# An antibody Fv against a Janthinobacterium DUF2190 domain-containing protein

Target sequence: MKHILLSLAFAASFVASPVHAEGAIIGKVVEVRIDFDGKGLVTFADTIVGTQPACAIAGYNHSMSFDAATAGGKAMYAMALLAKSSDATVYGMGKGTCVTYGVVEDASILFLK

Starting Fv, numbered sequentially along the heavy (H:) and light (L:) chains: VH: QVQLQESGPGLVKPSETLSLTCTVSGFSSTFLDIHWVRQAPGKGLEWLGVIYGGGDTSYNTPFTSRLTISVDTSKNQFSLKLSSVTAADTAVYYCARESLGALDHWGQGTLVTVSS VL: EIVLTQSPDFQSVTPKEKVTITCRASQSVGKNLHWYQQKPDQSPKLLIKHASTLESGIPSRFSGSGSGTDFTLTINSLEAEDAATYYCQQMSKDYLTFGQGTKLEIK

The predicted pose of the binder on its target:
């Protein structure tokens, strides 16, 4: 197994990383959700632009997810709350993955403008 | 707490339009995703379509020419219209709220019988 | 379109026994697979979401497992009130499908 894995890993490594279609948005935050396990959503007034990953379902094309159990996700949660309460414009970038909820694109970056 | 209730005529004549309303209460999210599902007597669940909070719709392929799903946001009312009905459209019709791909709240269902 | 195939279609089961129902997807759905219980003359009720997460208020004798194409609903110690029809469901982008259903009867 190690010998097969080593050979396949090197061959697979030369085939680019999985292609990520990534969403982006500049807009107002209209809803912030946090579940008791720390997973959450930031929801924008406008539709996310760009090509979201295939895992993202259409009902969440206004939202990005974060995991507040992590330090970065907790900071994103705090920023989403601040943006909502201050009616600030946010620049959001998606990660191209749906790890947190399986069906919503994960947030990579939130800029508070 | 989301609560959903279907209403509409229980009897529809063949070739006419079936028209139902789903009233949603106990929820005030900006985006509310409502699905319609039906179940013919003794049969399984059949997905008809969805309307998303932004107003876009998606319909199950066999129904694309006959089905219209719409919303009146001022009343939190969602409508289903199915045209040119036949006896095969006799079923219990449900509306259901979607959260993250799952249908976590369902109405009680309403039986619609298509009969001459 | 992703087809969900449940097995078995029907099972007559004895109380307190373990029951296993399977759902196979024609393409990978990751963990985006959900299970419902429907008793006669009632609306479906969500039991398990995202393959393995128990919905609030559902007894712990219910559990789910799997990812990709193969999924299992387990009832660990069957109770009489578990006699019902069980459905799996997936949603992929903007299209939703159900499995054909598995009817459990007590005998």
């Amino acid at each position: 197994m190690k010998h097969i894995l080593l050979s396949l890993a090197f061959a697979a490594s030369f085939v680019a990383s999985p292609v990520h279609a990534e969403g982006a948005i500049i807009g107002k935050v209209v809803e912030v959700r946090i579940d008791f396990d720390g997973k959450g959503l930031v929801t924008f007034a406008d539709t996310i632009v760009g090509t979201q990953p295939a895992c993202a379902i259409a009902g969440y094309n206004h939202s990005m997810s974060f995991d507040a159990a992590t330090a970065g996700g907790k900071a994103m949660y705090a920023m989403a709350l601040l943006a909502k309460s201050s009616d600030a414009t946010v620049y959001g970038m998606g990660k191209g993955t749906c790890v947190t909820y399986g069906v919503v694109e994960d947030a990579s970056i939130l800029f508070l403008k | 707490q989301v609560q959903l209730q279907e209403s509409g005529p229980g009897l529809v004549k063949p070739s006419e339009t079936l028209s139902l309303t789903c009233t949603v209460s106990g929820f005030s999210s900006t985006f509310l995703d409502i699905h319609w599902v039906r179940q013919a007597p003794g049969k399984g669940l059949e997905w008809l379509g969805v309307i998303y909070g932004g107003g876009d719709t998606s319909y199950n392929t066999p129904f694309t020419s006959r089905l219209t799903i719409s919303v009146d946001t001022s009343k939190n009312q969602f409508s289903l219209k199915l045209s040119s009905v036949t006896a095969a459209d006799t079923a219990v019709y449900y509306c259901a709220r979607e959260s993250l791909g799952a249908l976590d709240h369902w109405g009680q269902g309403t039986l619609v019988t298509v009969s001459s | 379109e992703i087809v969900l195939t449940q097995s078995p279609d029907f099972q007559s089961v004895t109380p307190k026994e373990k029951v296993t129902i399977t759902c196979r997807a024609s393409q990978s759905v990751g963990k985006n697979l959900h299970w419902y219980q429907q008793k006669p003359d009632q609306s479906p009720k969500l039991l398990i979401k995202h393959a393995s997460t128990l919905e609030s208020g559902i007894p712990s004798r219910f559990s789910g497992s799997g990812s990709g194409t193969d999924f299992t609903l387990t009832i660990n110690s069957l109770e009489a009130e578990d006699a019902a029809t069980y459905y799996c469901q997936q949603m992929s982008k903007d299209y939703l499908t159900f499995g054909q259903g598995t009817k459990l009867e007590i005998k």

All structures here are predicted, and every change in binding is a computational model's assessment of them, not a measurement.

## CDR-L1 and CDR-H3

Against the starting design, L:N32H likely loses on binding, and by a wide margin. The original asparagine, in CDR-L1, rests against V103 in a target loop. With histidine there, the model cannot place the Fv on the target reliably, so there are no new contacts to compare. One possible reading is that the site suits a compact amide and has trouble accommodating a ring. The starting design remains the current lead.

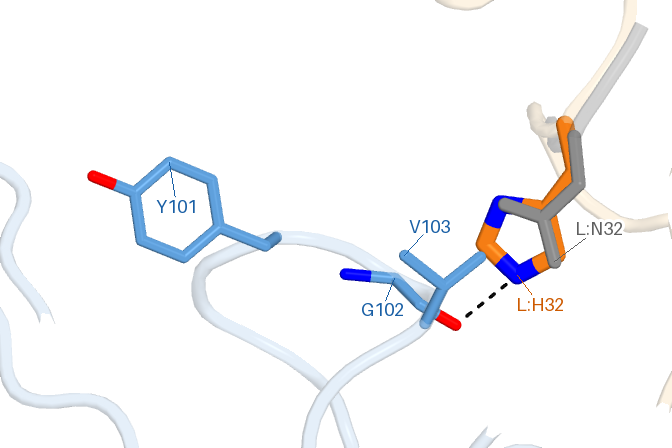
L:N32H beside target Y101, G102 and V103, with the old side chain in gray, the new one in orange and target residues in blue. Only one of the repeated predictions is pictured each time, with dashes for its possible hydrogen bonds; the text follows the consensus of the predictions, so the two can differ.

Given H:S99D, predicted binding to the target rises. The serine, in CDR-H3, only grazes target R33 and Y60. Aspartate forms a salt bridge with R33, which sits on a strand, and a hydrogen bond to Y60, which sits in a loop. Elsewhere, L:K93 gains a hydrogen bond to the backbone of target P53. The improvement probably comes from the carboxylate, which reaches farther than a serine hydroxyl and complements the arginine's positive charge. This candidate becomes the current lead.

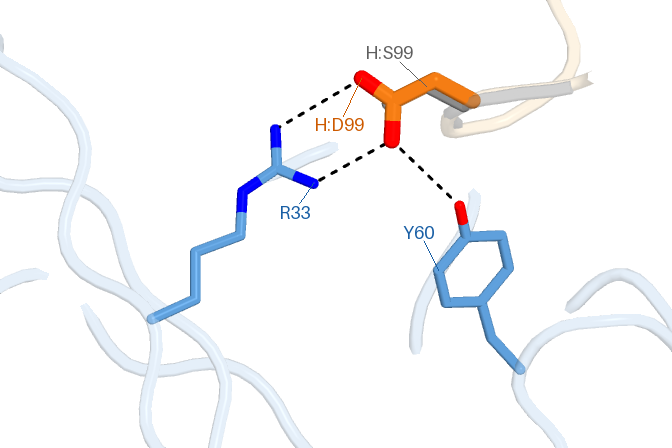
H:S99D with target R33 and Y60.

## CDR-L3 and CDR-H1

The L:K93L variant should bind the target far less tightly than the current lead. This CDR-L3 lysine hydrogen-bonds to the backbone of target P53, lies against target A54 and shares a backbone-to-backbone hydrogen bond with target A58. The leucine candidate yields no dependable model of the complex. Leucine could in principle keep the backbone bond, which suggests that the side chain matters too, perhaps through lysine's long, flexible reach and charged tip. Lysine stays.

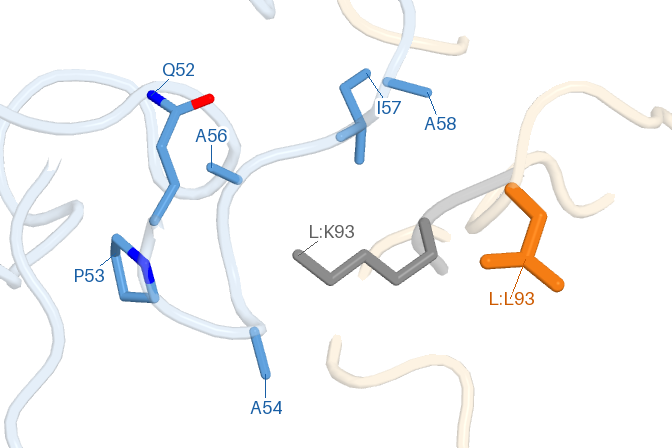
L:K93L with target Q52, P53, A54, A56, I57 and A58.

When L:D94T is introduced into the current lead, computed binding holds about steady. The aspartate, next along CDR-L3, makes only glancing contact with target A58, and threonine does the same. The negative charge therefore seems to contribute little here, and the mutation is not carried forward.

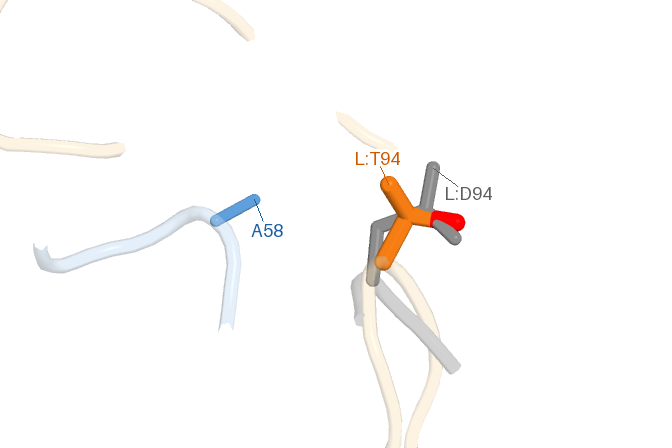
L:D94T next to target A58.

H:F31T gives a worse binder in the prediction. The CDR-H1 phenylalanine lies against target T43 and H62, spanning a strand and a loop, whereas threonine keeps no consistent contact with the target. A broad aromatic ring can cover surface that a short, branched side chain cannot reach, and losing that coverage is the likely cost. The current lead keeps phenylalanine.

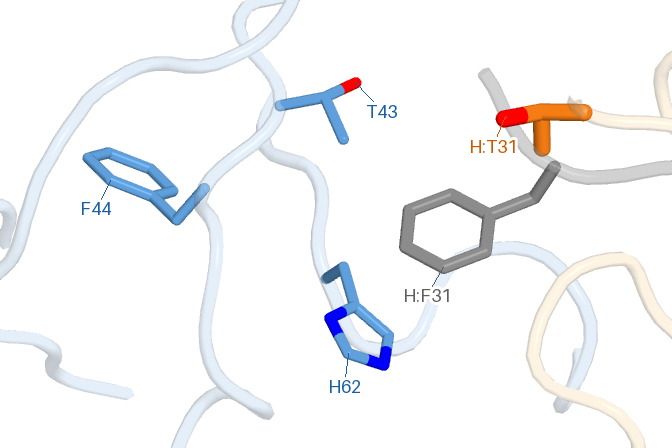
H:F31T with target T43, F44 and H62.

## The light-chain loops and the middle of CDR-H3

Compared with the current lead, L:N32F likely loses heavily on binding. In place of asparagine's contact with target V103, the ring settles against target T100, Y101 and G102, and the Fv shifts on the target. L:D94 now meets target I57 and hydrogen-bonds to the backbone of target A58. However, H:F31 leaves target H62, H:D99 loses its hydrogen bond to target Y60, and L:K93 loses its bond to target P53. The ring appears to find room only at the expense of contacts on both chains, so the candidate is set aside.

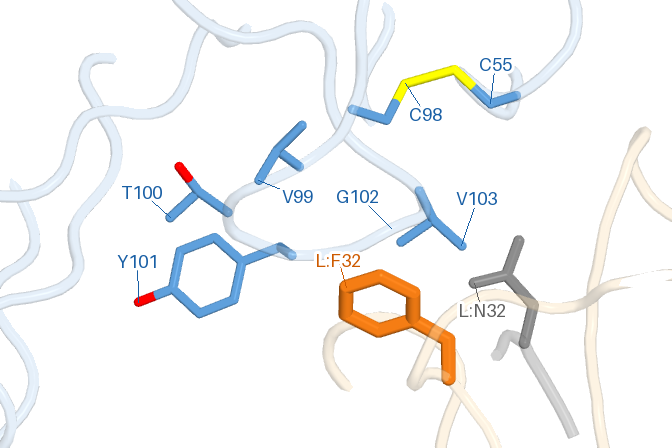
L:N32F with target C55 and the stretch from C98 to V103.

With L:K93N, modelled binding drops. Asparagine only brushes target A54 and I57, and does not reproduce lysine's hydrogen bonds to the backbone of target P53 and A58. Its neighbor L:D94 picks up contacts with target I57 and A58, including a hydrogen bond to the A58 backbone, but these apparently do not compensate. Since both a polar and a hydrophobic replacement fall short, lysine's length, its charge or both seem to matter. The current lead is unchanged.

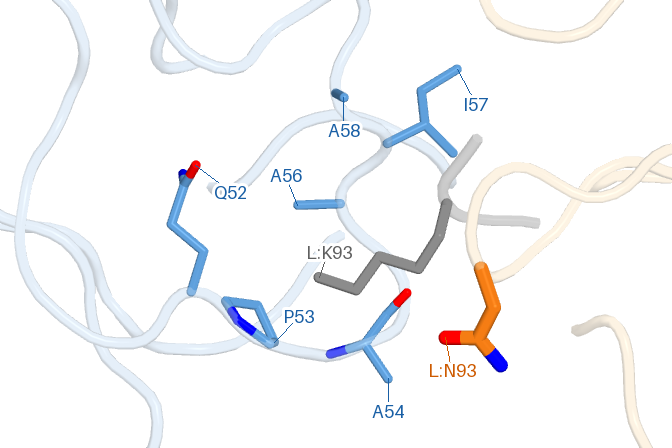
L:K93N beside the target loop residues Q52, P53, A54, A56, I57 and A58.

The H:L100V variant is expected to bind much less tightly than the current lead. The CDR-H3 leucine nestles among target Y60, Y101 and V103, while its backbone hydrogen-bonds to Y60, so it links separate target loops. With valine, the model finds no trustworthy bound arrangement. Valine is also hydrophobic, but it is shorter and branches closer to the backbone, which suggests that this site depends on shape as well as on a nonpolar surface. Leucine is retained.

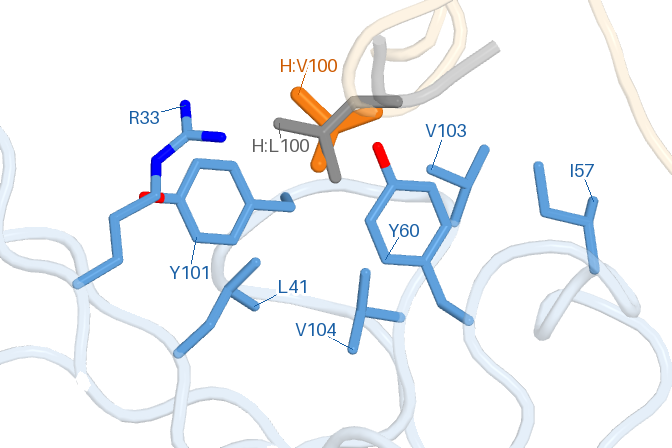
H:L100V among target R33, L41, I57, Y60, Y101, V103 and V104.

Introducing L:D94F leaves predicted binding about where it is. Phenylalanine sits against target A58, which aspartate only skims, but L:K93 loses its hydrogen bond to target P53 and its contact with target A54. The gain and the losses may cancel. Acidic, small polar and aromatic side chains thus fare similarly at this position, and the current lead keeps aspartate.

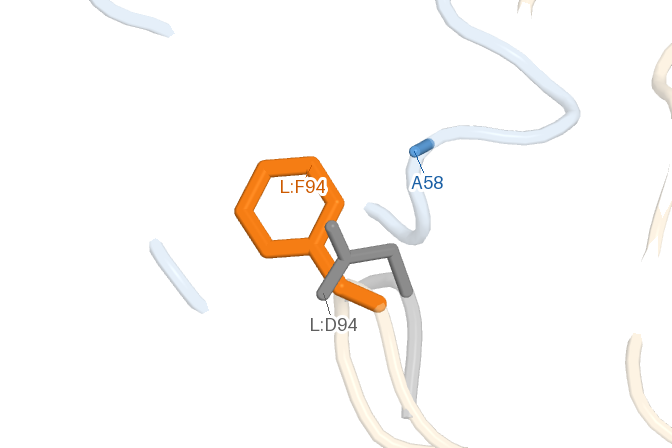
L:D94F next to target A58.

## CDR-H1 and CDR-H2

H:D33N makes for a better binder, as computed. Both the old and the new side chain, in CDR-H1, make only marginal contact with target G59 and Y60, and L:K93 loses its hydrogen bond to target P53. These contacts do not explain the gain. One possibility is that a neutral amide is easier to shield from water than a carboxylate with no positive partner on the target. The candidate becomes the current lead, carrying H:S99D and H:D33N.

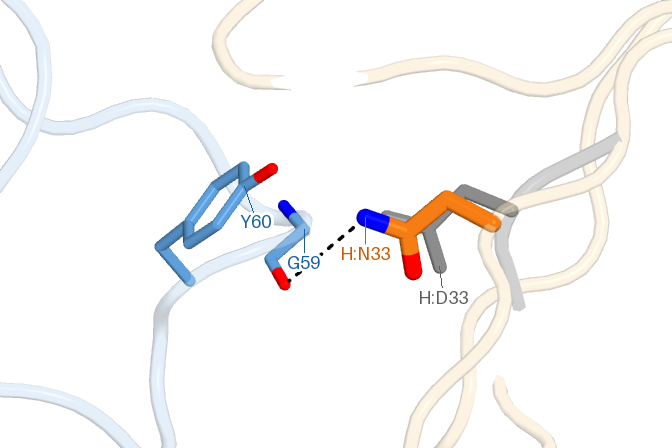
H:D33N with target G59 and Y60.

Against this lead, H:F31P likely loses on binding. Phenylalanine here touches target V30 as well as T43 and H62, and proline trades all of that for contact with target Y60. Proline also restricts the backbone, but the simplest explanation is the one it shares with threonine: neither reaches the surface that the aromatic ring covers. The mutation is not kept.

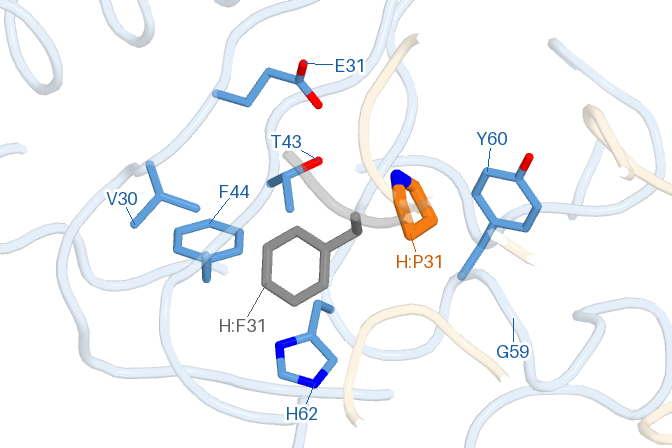
H:F31P with target V30, E31, T43, F44, G59, Y60 and H62.

Given H:Y52S, the Fv's predicted binding rises. The CDR-H2 tyrosine lies against target A58 and G59, which serine scarcely reaches. With the ring gone, H:N33 comes into closer contact with target G59, while H:F31 loses its contact with target V30. The tyrosine may crowd this target loop, so that a smaller residue lets its neighbor fit better. A side chain can evidently touch the target without being the most favorable choice for its position. H:Y52S joins the current lead.

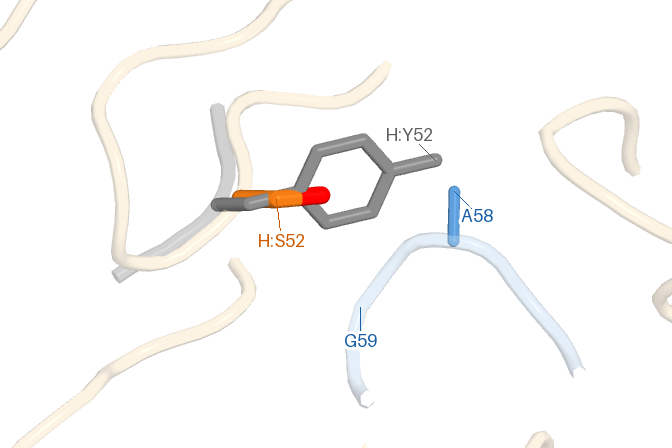
H:Y52S with target A58 and G59.

## Around target N61 and V103

The L:N32G variant should bind less tightly than the current lead. In this lead, the asparagine hydrogen-bonds to the backbone of target G102 besides resting against V103. Glycine has no side chain and makes no lasting contact, and across the interface H:T30 loses a hydrogen bond to target E31. Removing the side chain costs less than either ring did in earlier leads, but all three results point toward a compact polar residue that fits against this loop. Asparagine stays.

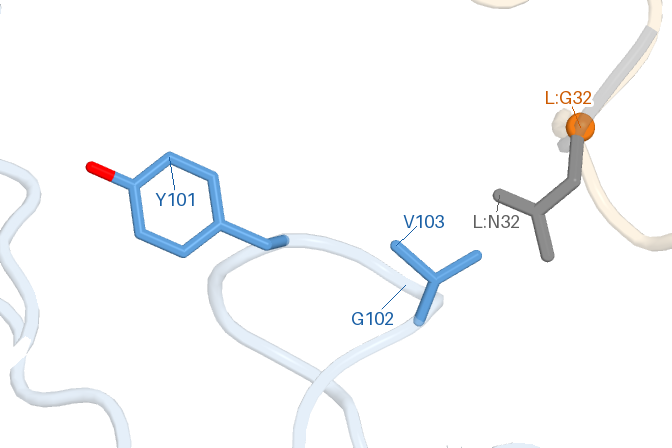
L:N32G with target Y101, G102 and V103.

When H:D56Q is introduced, modelled binding stays roughly level. The CDR-H2 aspartate is just within reach of target N61, and the longer glutamine forms a hydrogen bond to it. Such a bond may bring little net benefit if it replaces bonds to water and ties down a flexible side chain. The mutation is not carried forward.

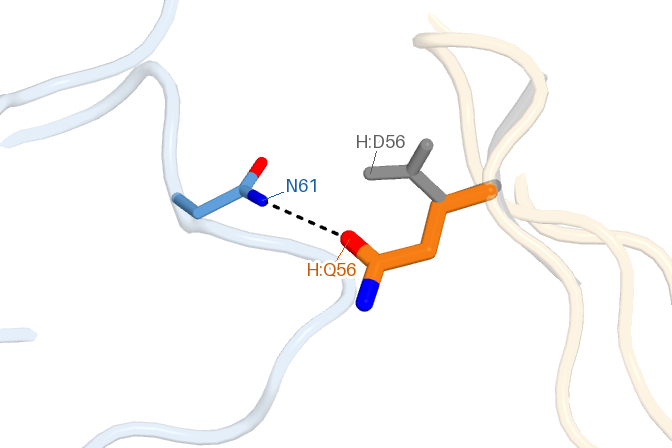
H:D56Q next to target N61.

H:L100Y yields a far worse binder in the prediction. Leucine fits among target Y60, Y101 and V103 and makes its backbone hydrogen bond to Y60, whereas the tyrosine candidate cannot be positioned with any confidence. A larger, rigid ring with a polar tip plausibly overfills the site. Together with the valine result, this suggests a narrow tolerance for size and shape, and leucine is kept.

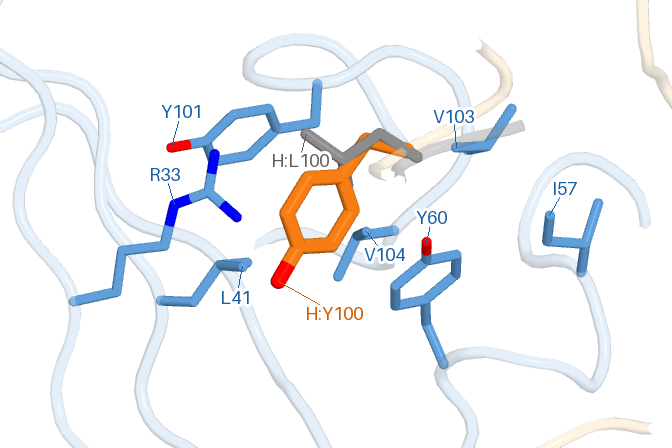
H:L100Y among target R33, L41, I57, Y60, Y101, V103 and V104.

## The whole interface

The best design of the series combines H:D33N, H:Y52S and H:S99D with an unchanged light chain. It is predicted to bind far better than the starting design, and its interface is modelled with confidence.

Final Fv: VH: QVQLQESGPGLVKPSETLSLTCTVSGFSSTFLNIHWVRQAPGKGLEWLGVISGGGDTSYNTPFTSRLTISVDTSKNQFSLKLSSVTAADTAVYYCAREDLGALDHWGQGTLVTVSS VL: EIVLTQSPDFQSVTPKEKVTITCRASQSVGKNLHWYQQKPDQSPKLLIKHASTLESGIPSRFSGSGSGTDFTLTINSLEAEDAATYYCQQMSKDYLTFGQGTKLEIK

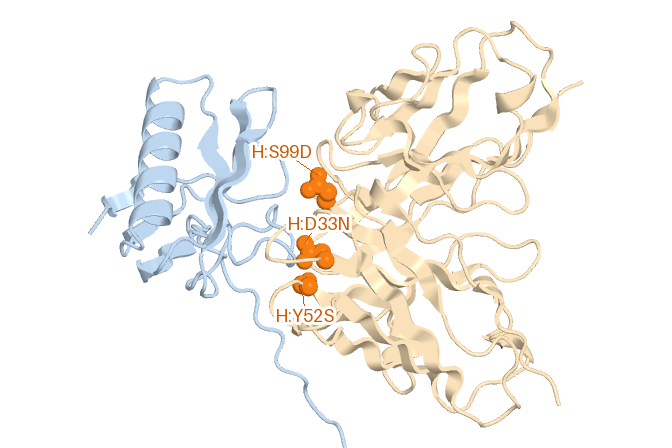
The final complex, with the target in pale blue, the Fv in pale orange and the side chains that differ from the start as orange spheres.

The predictions favor a CDR-H3 that pairs a negative charge with a closely fitting aliphatic side chain. H:D99 forms a salt bridge with target R33 and a hydrogen bond to Y60, while H:L100 sits among target Y60, Y101 and V103. In CDR-H1, they favor the aromatic H:F31 across target T43 and H62. Beside it, H:T30 hydrogen-bonds to target E31, although no candidate tests that position. Near target G59, neutral and compact residues do best: H:N33, which hydrogen-bonds to the G59 backbone in the final model, and the small H:S52.

On the light chain, the preferred residues are the amide L:N32, against target G102 and V103, and the long, positively charged L:K93, which lies along target A54 and pairs its backbone with that of A58. L:D94 and H:D56 tolerate the replacements tried, but extra contacts there bring no clear predicted gain.

The predictions argue against rings or glycine in place of L:N32, valine or tyrosine in place of H:L100, and shorter side chains in place of H:F31 or L:K93. They also disfavor an acid at heavy position 33 and a bulky ring at heavy position 52, both of which face target G59.